# Editing a nanobody against a glyoxalase-like domain

The target was a glyoxalase-like domain protein from Planctomycetota, possibly one domain of a longer chain. The site spanned several strands, neighbouring loops and the C-terminal tail.

Target: MKLHHIGVPVKEKMPDMMNFEPIKCWATDPETTPGRVEYLFFEPGSPITEPVTSVPHLAYRVDNFQEAIQGKQCVVGPMEVVPGLWIGFFWEDGNLIEYHEVPKA

Starting nanobody: EVQLVESGGGLVQAGGSLRLFCAASGFTFSEYIMAWLRQAPGKRREWVALINPLGSTLYADSVKDRFTISRDNAKNTVSLQMNSLKPEDTAIYFCARMFHFAFGLWGQGTQVTVSS

Co-folded model of the target and the binder:
Amino acid sequence: MKLHHIGVPVKEKMPDMMNFEPIKCWATDPETTPGRVEYLFFEPGSPITEPVTSVPHLAYRVDNFQEAIQGKQCVVGPMEVVPGLWIGFFWEDGNLIEYHEVPKA
Amino acid sequence: EVQLVESGGGLVQAGGSLRLFCAASGFTFSEYIMAWLRQAPGKRREWVALINPLGSTLYADSVKDRFTISRDNAKNTVSLQMNSLKPEDTAIYFCARMFHFAFGLWGQGTQVTVSS
Repeated sequence: MKLHHIGVPVKEKMPDMMNFEPIKCWATDPETTPGRVEYLFFEPGSPITEPVTSVPHLAYRVDNFQEAIQGKQCVVGPMEVVPGLWIGFFWEDGNLIEYHEVPKA
Repeated sequence: EVQLVESGGGLVQAGGSLRLFCAASGFTFSEYIMAWLRQAPGKRREWVALINPLGSTLYADSVKDRFTISRDNAKNTVSLQMNSLKPEDTAIYFCARMFHFAFGLWGQGTQVTVSS
């Protein structure tokens, strides 16, 4: 399991953010950001709630979301944010952790 | 290096149709959700449609039932069929590779202009 990115919520939109309408958020591209950071701004009414809207998280891409999330008590999710993209957030060892999966063809 | 090259834009009358194409290279195309975004004059870039590796799709409300995204994993291409075009669809259209909640743009886009 490899660290995919670090999610960092911010209180206002940044100039280089793009709108990700399906969950009412704005994000930067961690592939072009130092440290692989995804800065996130969540609009009112987003399905993504506290603690994710105020606490940084460590995000991992997993090969099988259903297996990986077994026994985890998600504080946000589990949810399918767009077809095939499953996410879930939980606390582990004092850290906010995200698991996500995208299916392979 | 990742490359996305858009084509198929042009000038079209309202009510008309256009088909956009995106050629992808430099990554394992079949492992990524792909998308189209657009940016109208004076407006922020917005997503239009996405398609996952297995062919499942999602559309912005403003284009639902008028636009169809498709992909060919063997040819590493994404297409956007645009029907019943309106002047408000006028924009530069970008092909994108989705990375979690973000869209990576590597091409210059293709201009679509819809006249009334």

Every structure and verdict here came from computation, not measurement. Numbering is sequential along each chain, not an antibody scheme, and edits always refer to the binder.

## F99S and A102S

Predicted engagement of the target intensified with F99S and A102S. In CDR3, Phe99 had rested against target His4, Pro30 and Glu31, and Ala102 against Asp29. Ser99 hydrogen-bonded to target Asp29, and Ser102 to the backbone of target Ala27. Small hydroxyl groups plausibly suited this acidic loop, and the pair became the working design.

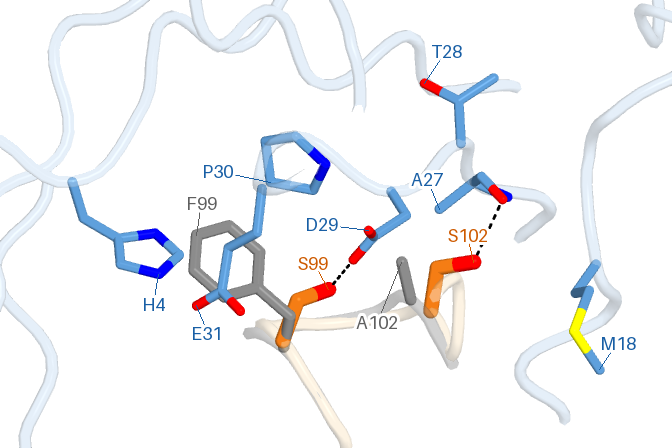
F99S and A102S near target Ala27, Asp29 and Glu31, with old side chains gray, new ones orange and target residues blue. Throughout, dashed lines are the polar contacts of just the one model drawn; the text counts only contacts that most of the models share.

## L54D and T57S

Carrying L54D and T57S, the binder was expected to attach far less firmly, and no reliable pose emerged. In CDR2, Leu54 had touched the target's tail, while Thr57 only grazed target Pro83. A charge may have suited that greasy contact poorly.

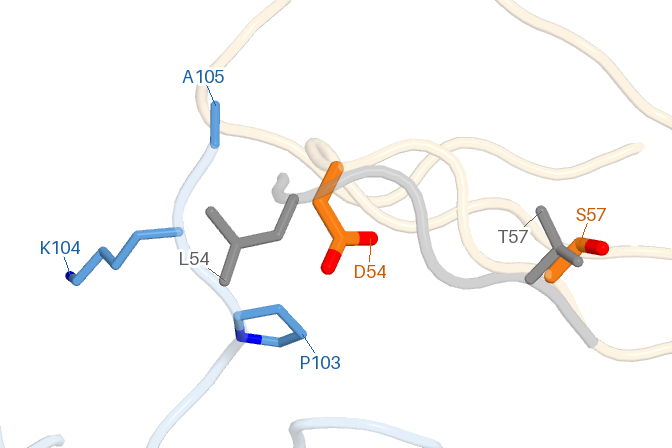
L54D and T57S with target Pro103, Lys104 and Ala105.

## N52H and S99H

With N52H and S99H, the modelled complex appeared far less stable, its arrangement uncertain. Binder Asn52 had hydrogen-bonded to target Pro83's backbone, and Ser99 to target Asp29. Bulkier rings may have disrupted either bond.

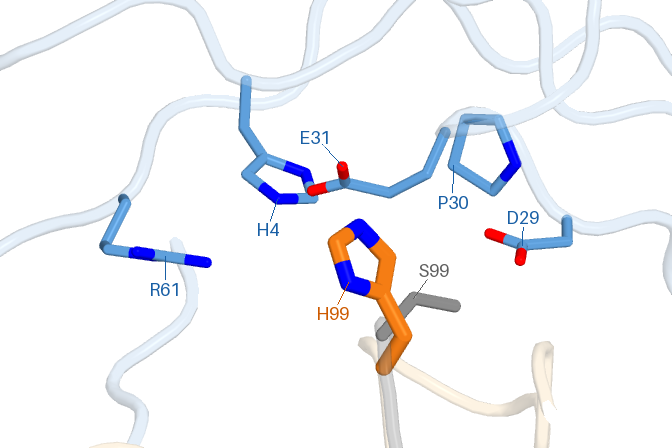
S99H near target Asp29, Pro30 and Glu31.

## E31D, I33Y and F101L

The E31D, I33Y, F101L candidate was predicted to bind more strongly than the working design, and replaced it. In CDR1, Ile33 had touched only target Val102; Tyr33 also reached Val82 and Pro103 and hydrogen-bonded to the backbone of Pro83 and Leu85. Binder Asp31 lost the salt bridge to target Lys104, and Leu101 kept only target Phe20 and Ile23 from a broad hydrophobic contact. Tyrosine's gains may have outweighed those losses, though it was not tested alone.

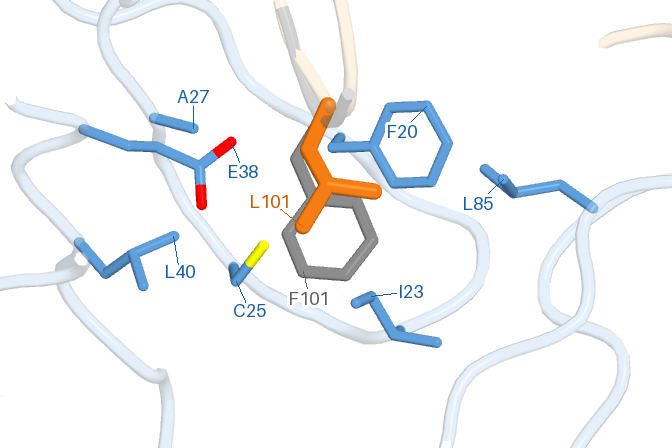
F101L among target Phe20, Ile23, Cys25 and Leu40.

## R97Y and S102D

R97Y with S102D was a large predicted setback, leaving no dependable pose. Tyrosine could not reproduce binder Arg97's salt bridge with target Glu31, and aspartate at 102 risked repulsion from target Asp29.

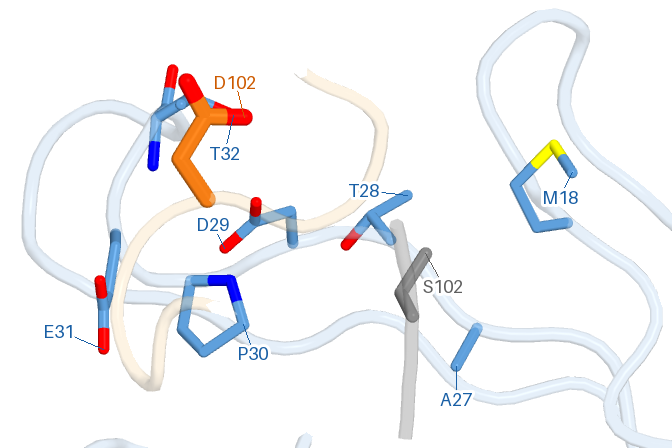
S102D overlaid on the earlier design's pose, near target Ala27, Thr28 and Asp29.

## L54Q and G104N

Computed engagement waned sharply with L54Q and G104N, and the binder's placement became unclear. Its Leu54 had lain along the target's tail, and its Gly104 had made a backbone hydrogen bond to target Asp29. Added polarity at 54 or crowding at 104 could have been responsible.

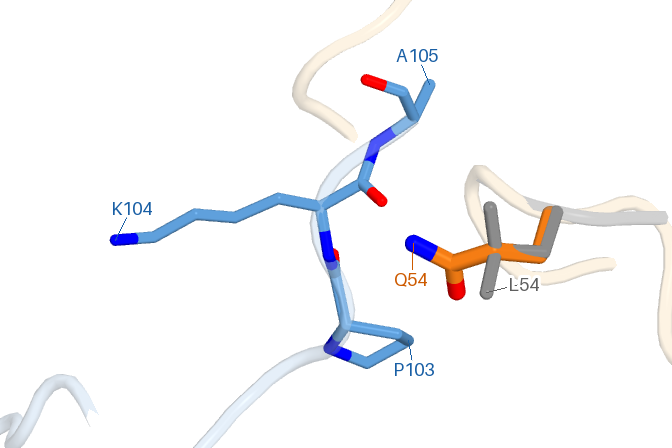
L54Q overlaid on the earlier design's pose, beside target Pro103, Lys104 and Ala105.

## N52D and S102P

With N52D and S102P, predicted attachment was far weaker, without a trustworthy pose. Binder Asn52 and Ser102 had bonded to the backbone of target Pro83 and Ala27, respectively. Neither charged aspartate nor proline can donate a side-chain hydrogen bond, a plausible explanation.

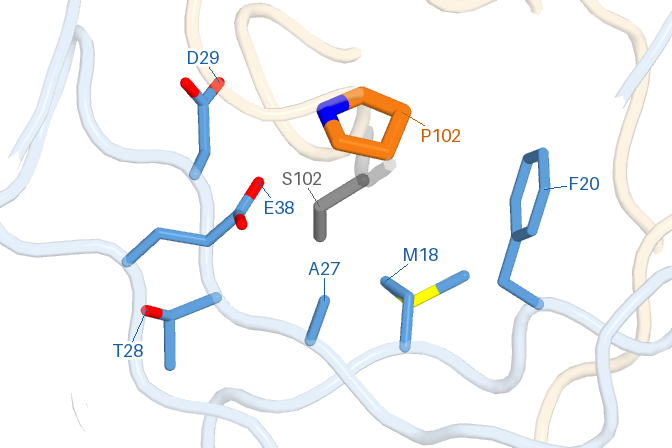
S102P overlaid on the earlier design's pose, near target Ala27, Thr28 and Asp29.

## S99A and L101A

Carrying S99A and L101A, the computed complex looked much less stable. Binder Ala99 lost the hydrogen bond to target Asp29 and merely brushed that loop, while Ala101 kept target Phe20 but lost Ile23. Both side chains were probably too short.

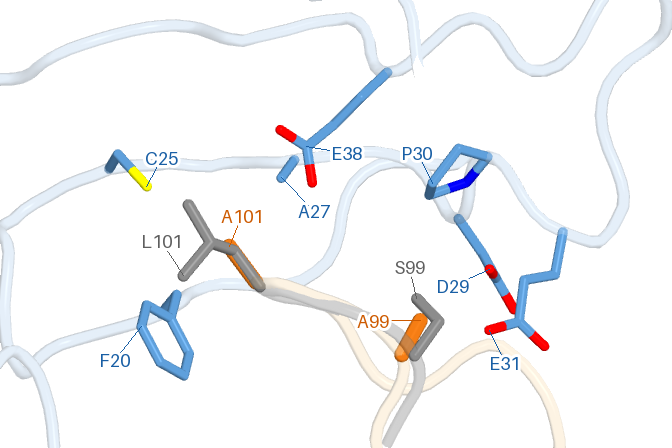
L101A and S99A with target Phe20, Asp29 and Glu31.

## Y32W, P53K and G104L

The Y32W, P53K, G104L candidate seemed to bind far more weakly in the prediction, which gave no credible pose. Binder Tyr32 had touched target Glu31, Pro53 the target's tail, and Gly104 target Asp29. All three replacements added bulk, and the cause remained unresolved.

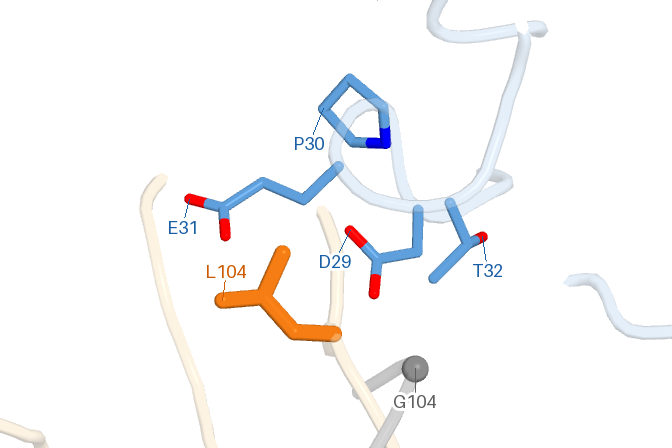
G104L beside target Asp29, Pro30, Glu31 and Thr32.

## L50Y and S56A

L50Y with S56A was likely a major setback for predicted binding. Binder Tyr50 kept leucine's contact with target Val82 and added Phe20, while position 56 still only skimmed target Pro83. Framework Trp47 lost target Pro22, and binder Phe103 lost target Met18, suggesting that the larger ring unsettled its neighbours.

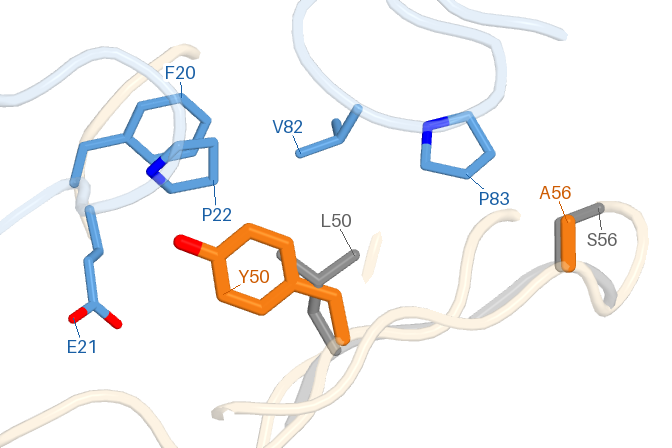
L50Y and S56A near target Phe20, Val82 and Pro83.

## Y33P and L50F

Modelled engagement fell steeply with Y33P and L50F. Binder Pro33 retained only target Val102, giving up tyrosine's hydrogen bonds and wider reach. Phe50 touched target Pro83 as well as Val82, which apparently did not compensate.

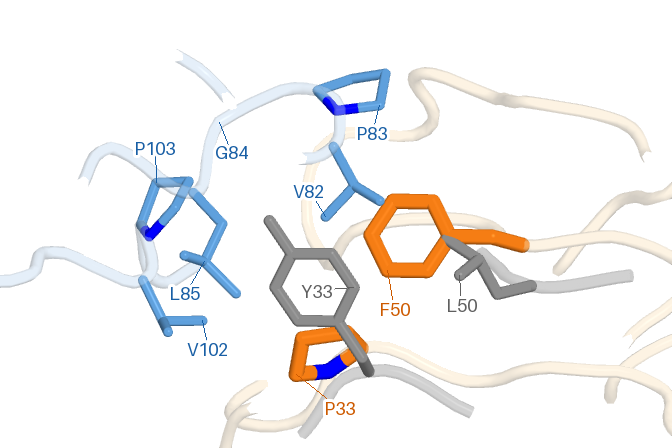
Y33P and L50F with target Val82, Pro83, Leu85 and Val102.

## P53V and L58M

Carrying P53V and L58M, the binder was predicted to hold less firmly. Both positions kept their partners, with Val53 adding target Lys104 and Met58 adding target Pro22. However, binder Asn52, Leu54 and Ser99 each lost some contact, and framework Glu46 approached the like-charged target Glu21. These indirect shifts may have outweighed the gains.

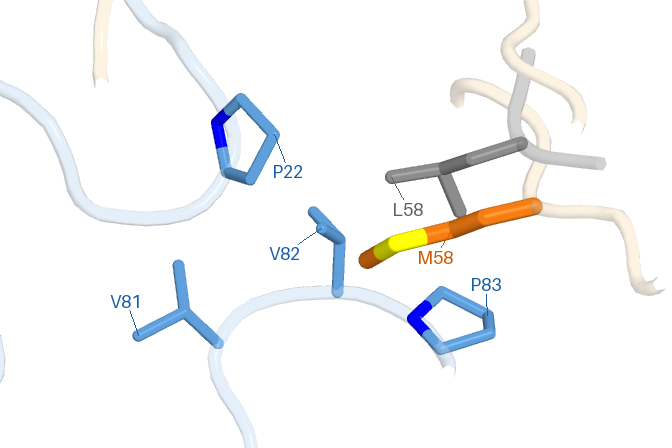
L58M beside target Pro22, Val82 and Pro83.

## Y33P and F103I

With Y33P and F103I, the predicted complex was far less stable and had no well-defined pose. Proline again removed the binder's tyrosine beside target Pro83, while isoleucine replaced the ring that had lain against target Met18 and Phe20. Either loss could have mattered.

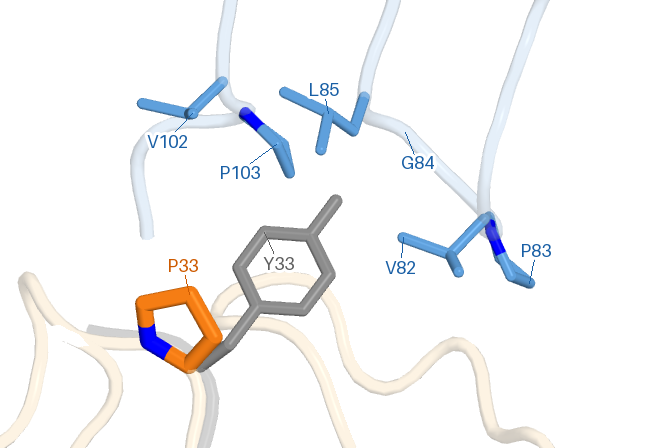
Y33P overlaid on the earlier design's pose, near target Val82, Pro83 and Leu85.

## L54V and L101F

The L54V, L101F candidate was predicted to bind more strongly and became the working design. Beyond leucine's partners, target Phe20 and Ile23, the restored Phe101 reached Cys25, Glu38, Val81 and Ile87 and regained a backbone hydrogen bond to Glu38. Binder Val54 kept only Pro103 of the target's tail. Better filling of the hydrophobic pocket was the likelier explanation, though the edits were not separated.

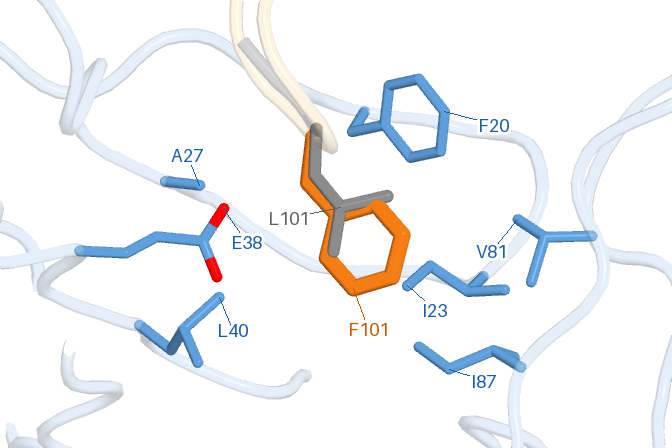
L101F among target Phe20, Ile23, Val81 and Ile87.

## Y32W and Y33S

Y32W with Y33S was a severe setback in the modelling, with no convincing pose. Binder Tyr32 had by then been hydrogen-bonding to target Glu31, and tryptophan lacked its hydroxyl. Serine was probably too short for Tyr33's bonds to target Pro83 and Leu85.

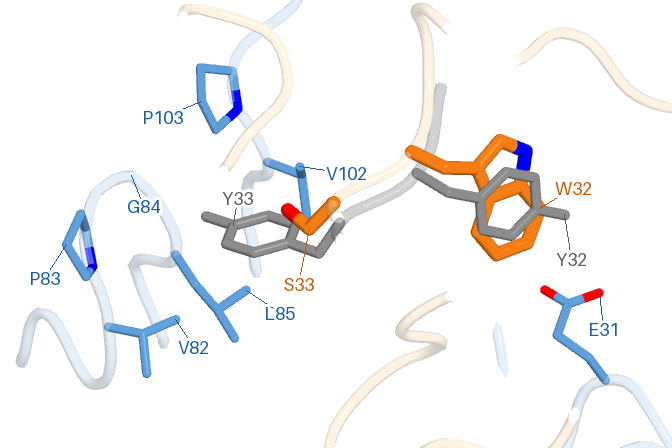
Y33S and Y32W with target Glu31, Pro83 and Leu85.

## Y33F and L50W

Predicted engagement dropped markedly with Y33F and L50W. Binder Phe33 preserved tyrosine's nonpolar contacts but lost its hydrogen bonds. Trp50 added target Phe20 and Pro22, while binder Trp47 lost target Pro22 and Leu58 lost target Pro83. The missing hydroxyl, crowding, or both may have been at fault.

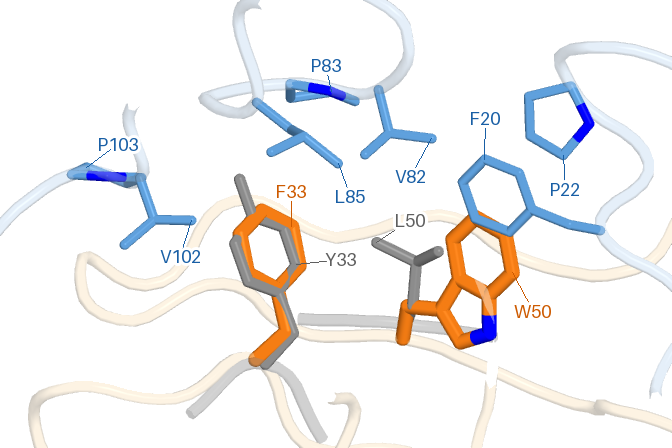
Y33F and L50W near target Phe20, Pro22, Val82 and Pro83.

## N52V, F101L and F103P

With N52V, F101L and F103P, expected attachment was much weaker, and the pose was unresolved. Valine could not make binder Asn52's bond to target Pro83, and both CDR3 rings touching target Phe20 were gone. Leu101 had featured in an earlier working design, so it was unlikely to be the whole explanation.

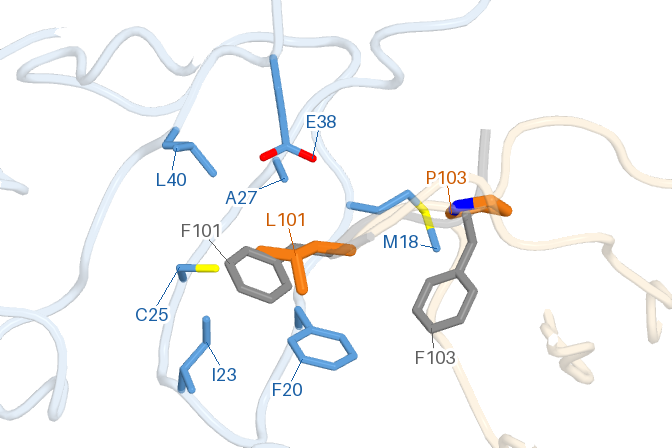
F101L and F103P near target Met18, Phe20 and Ile23.

## Y33D, V54I and F101P

Carrying Y33D, V54I and F101P, the modelled complex appeared far less stable and could not be placed reliably. Aspartate brought charge where binder Tyr33 had met target Val82 and Val102, and proline removed the ring from the pocket by target Phe20. Both seemed more disruptive than the conservative edit beside target Pro103.

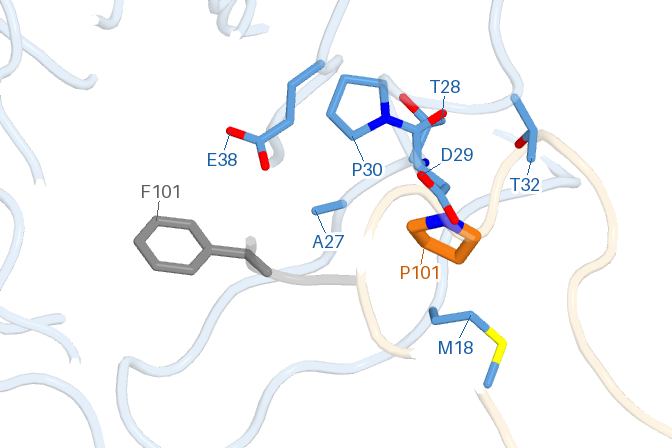
F101P overlaid on the earlier design's pose, near target Met18, Ala27 and Glu38.

## What this target wants from a binder

The best design came from the L54V, L101F candidate. It differed from the start by E31D, I33Y, L54V, F99S and A102S, and its predicted binding was far better, with a confidently modelled interface.

Final nanobody: EVQLVESGGGLVQAGGSLRLFCAASGFTFSDYYMAWLRQAPGKRREWVALINPVGSTLYADSVKDRFTISRDNAKNTVSLQMNSLKPEDTAIYFCARMSHFSFGLWGQGTQVTVSS

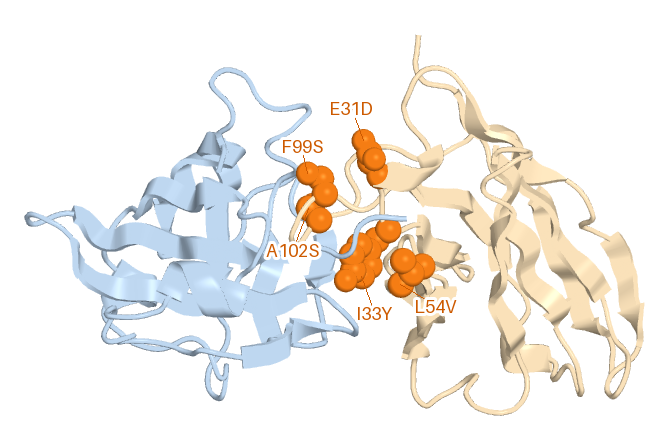
The final complex, with the target pale blue, the binder pale orange and side chains differing from the start as orange spheres.

Since edits always came in groups, single-position preferences remained inferences. In CDR3, the predictions favored phenylalanine at 101 in the target's hydrophobic pocket, with Phe103 against target Met18 and Phe20. The target's acidic loop around Asp29 and Glu31 suited small hydrogen-bonding or positive partners: binder Ser99, Ser102 and Arg97, supported by Tyr32 and Gly104. Binder His100, never edited, hydrogen-bonded to target Glu38 and Glu98.

Around target Pro83 and the tail, the predictions favored binder Tyr33 and Asn52 as donors to the backbone, with modest nonpolar side chains at 50, 53, 54 and 58. They disfavored candidates with aromatics at 50, polar residues at 54, new prolines, or replacements for those hydrogen-bond donors, even when the new side chains touched more of the target.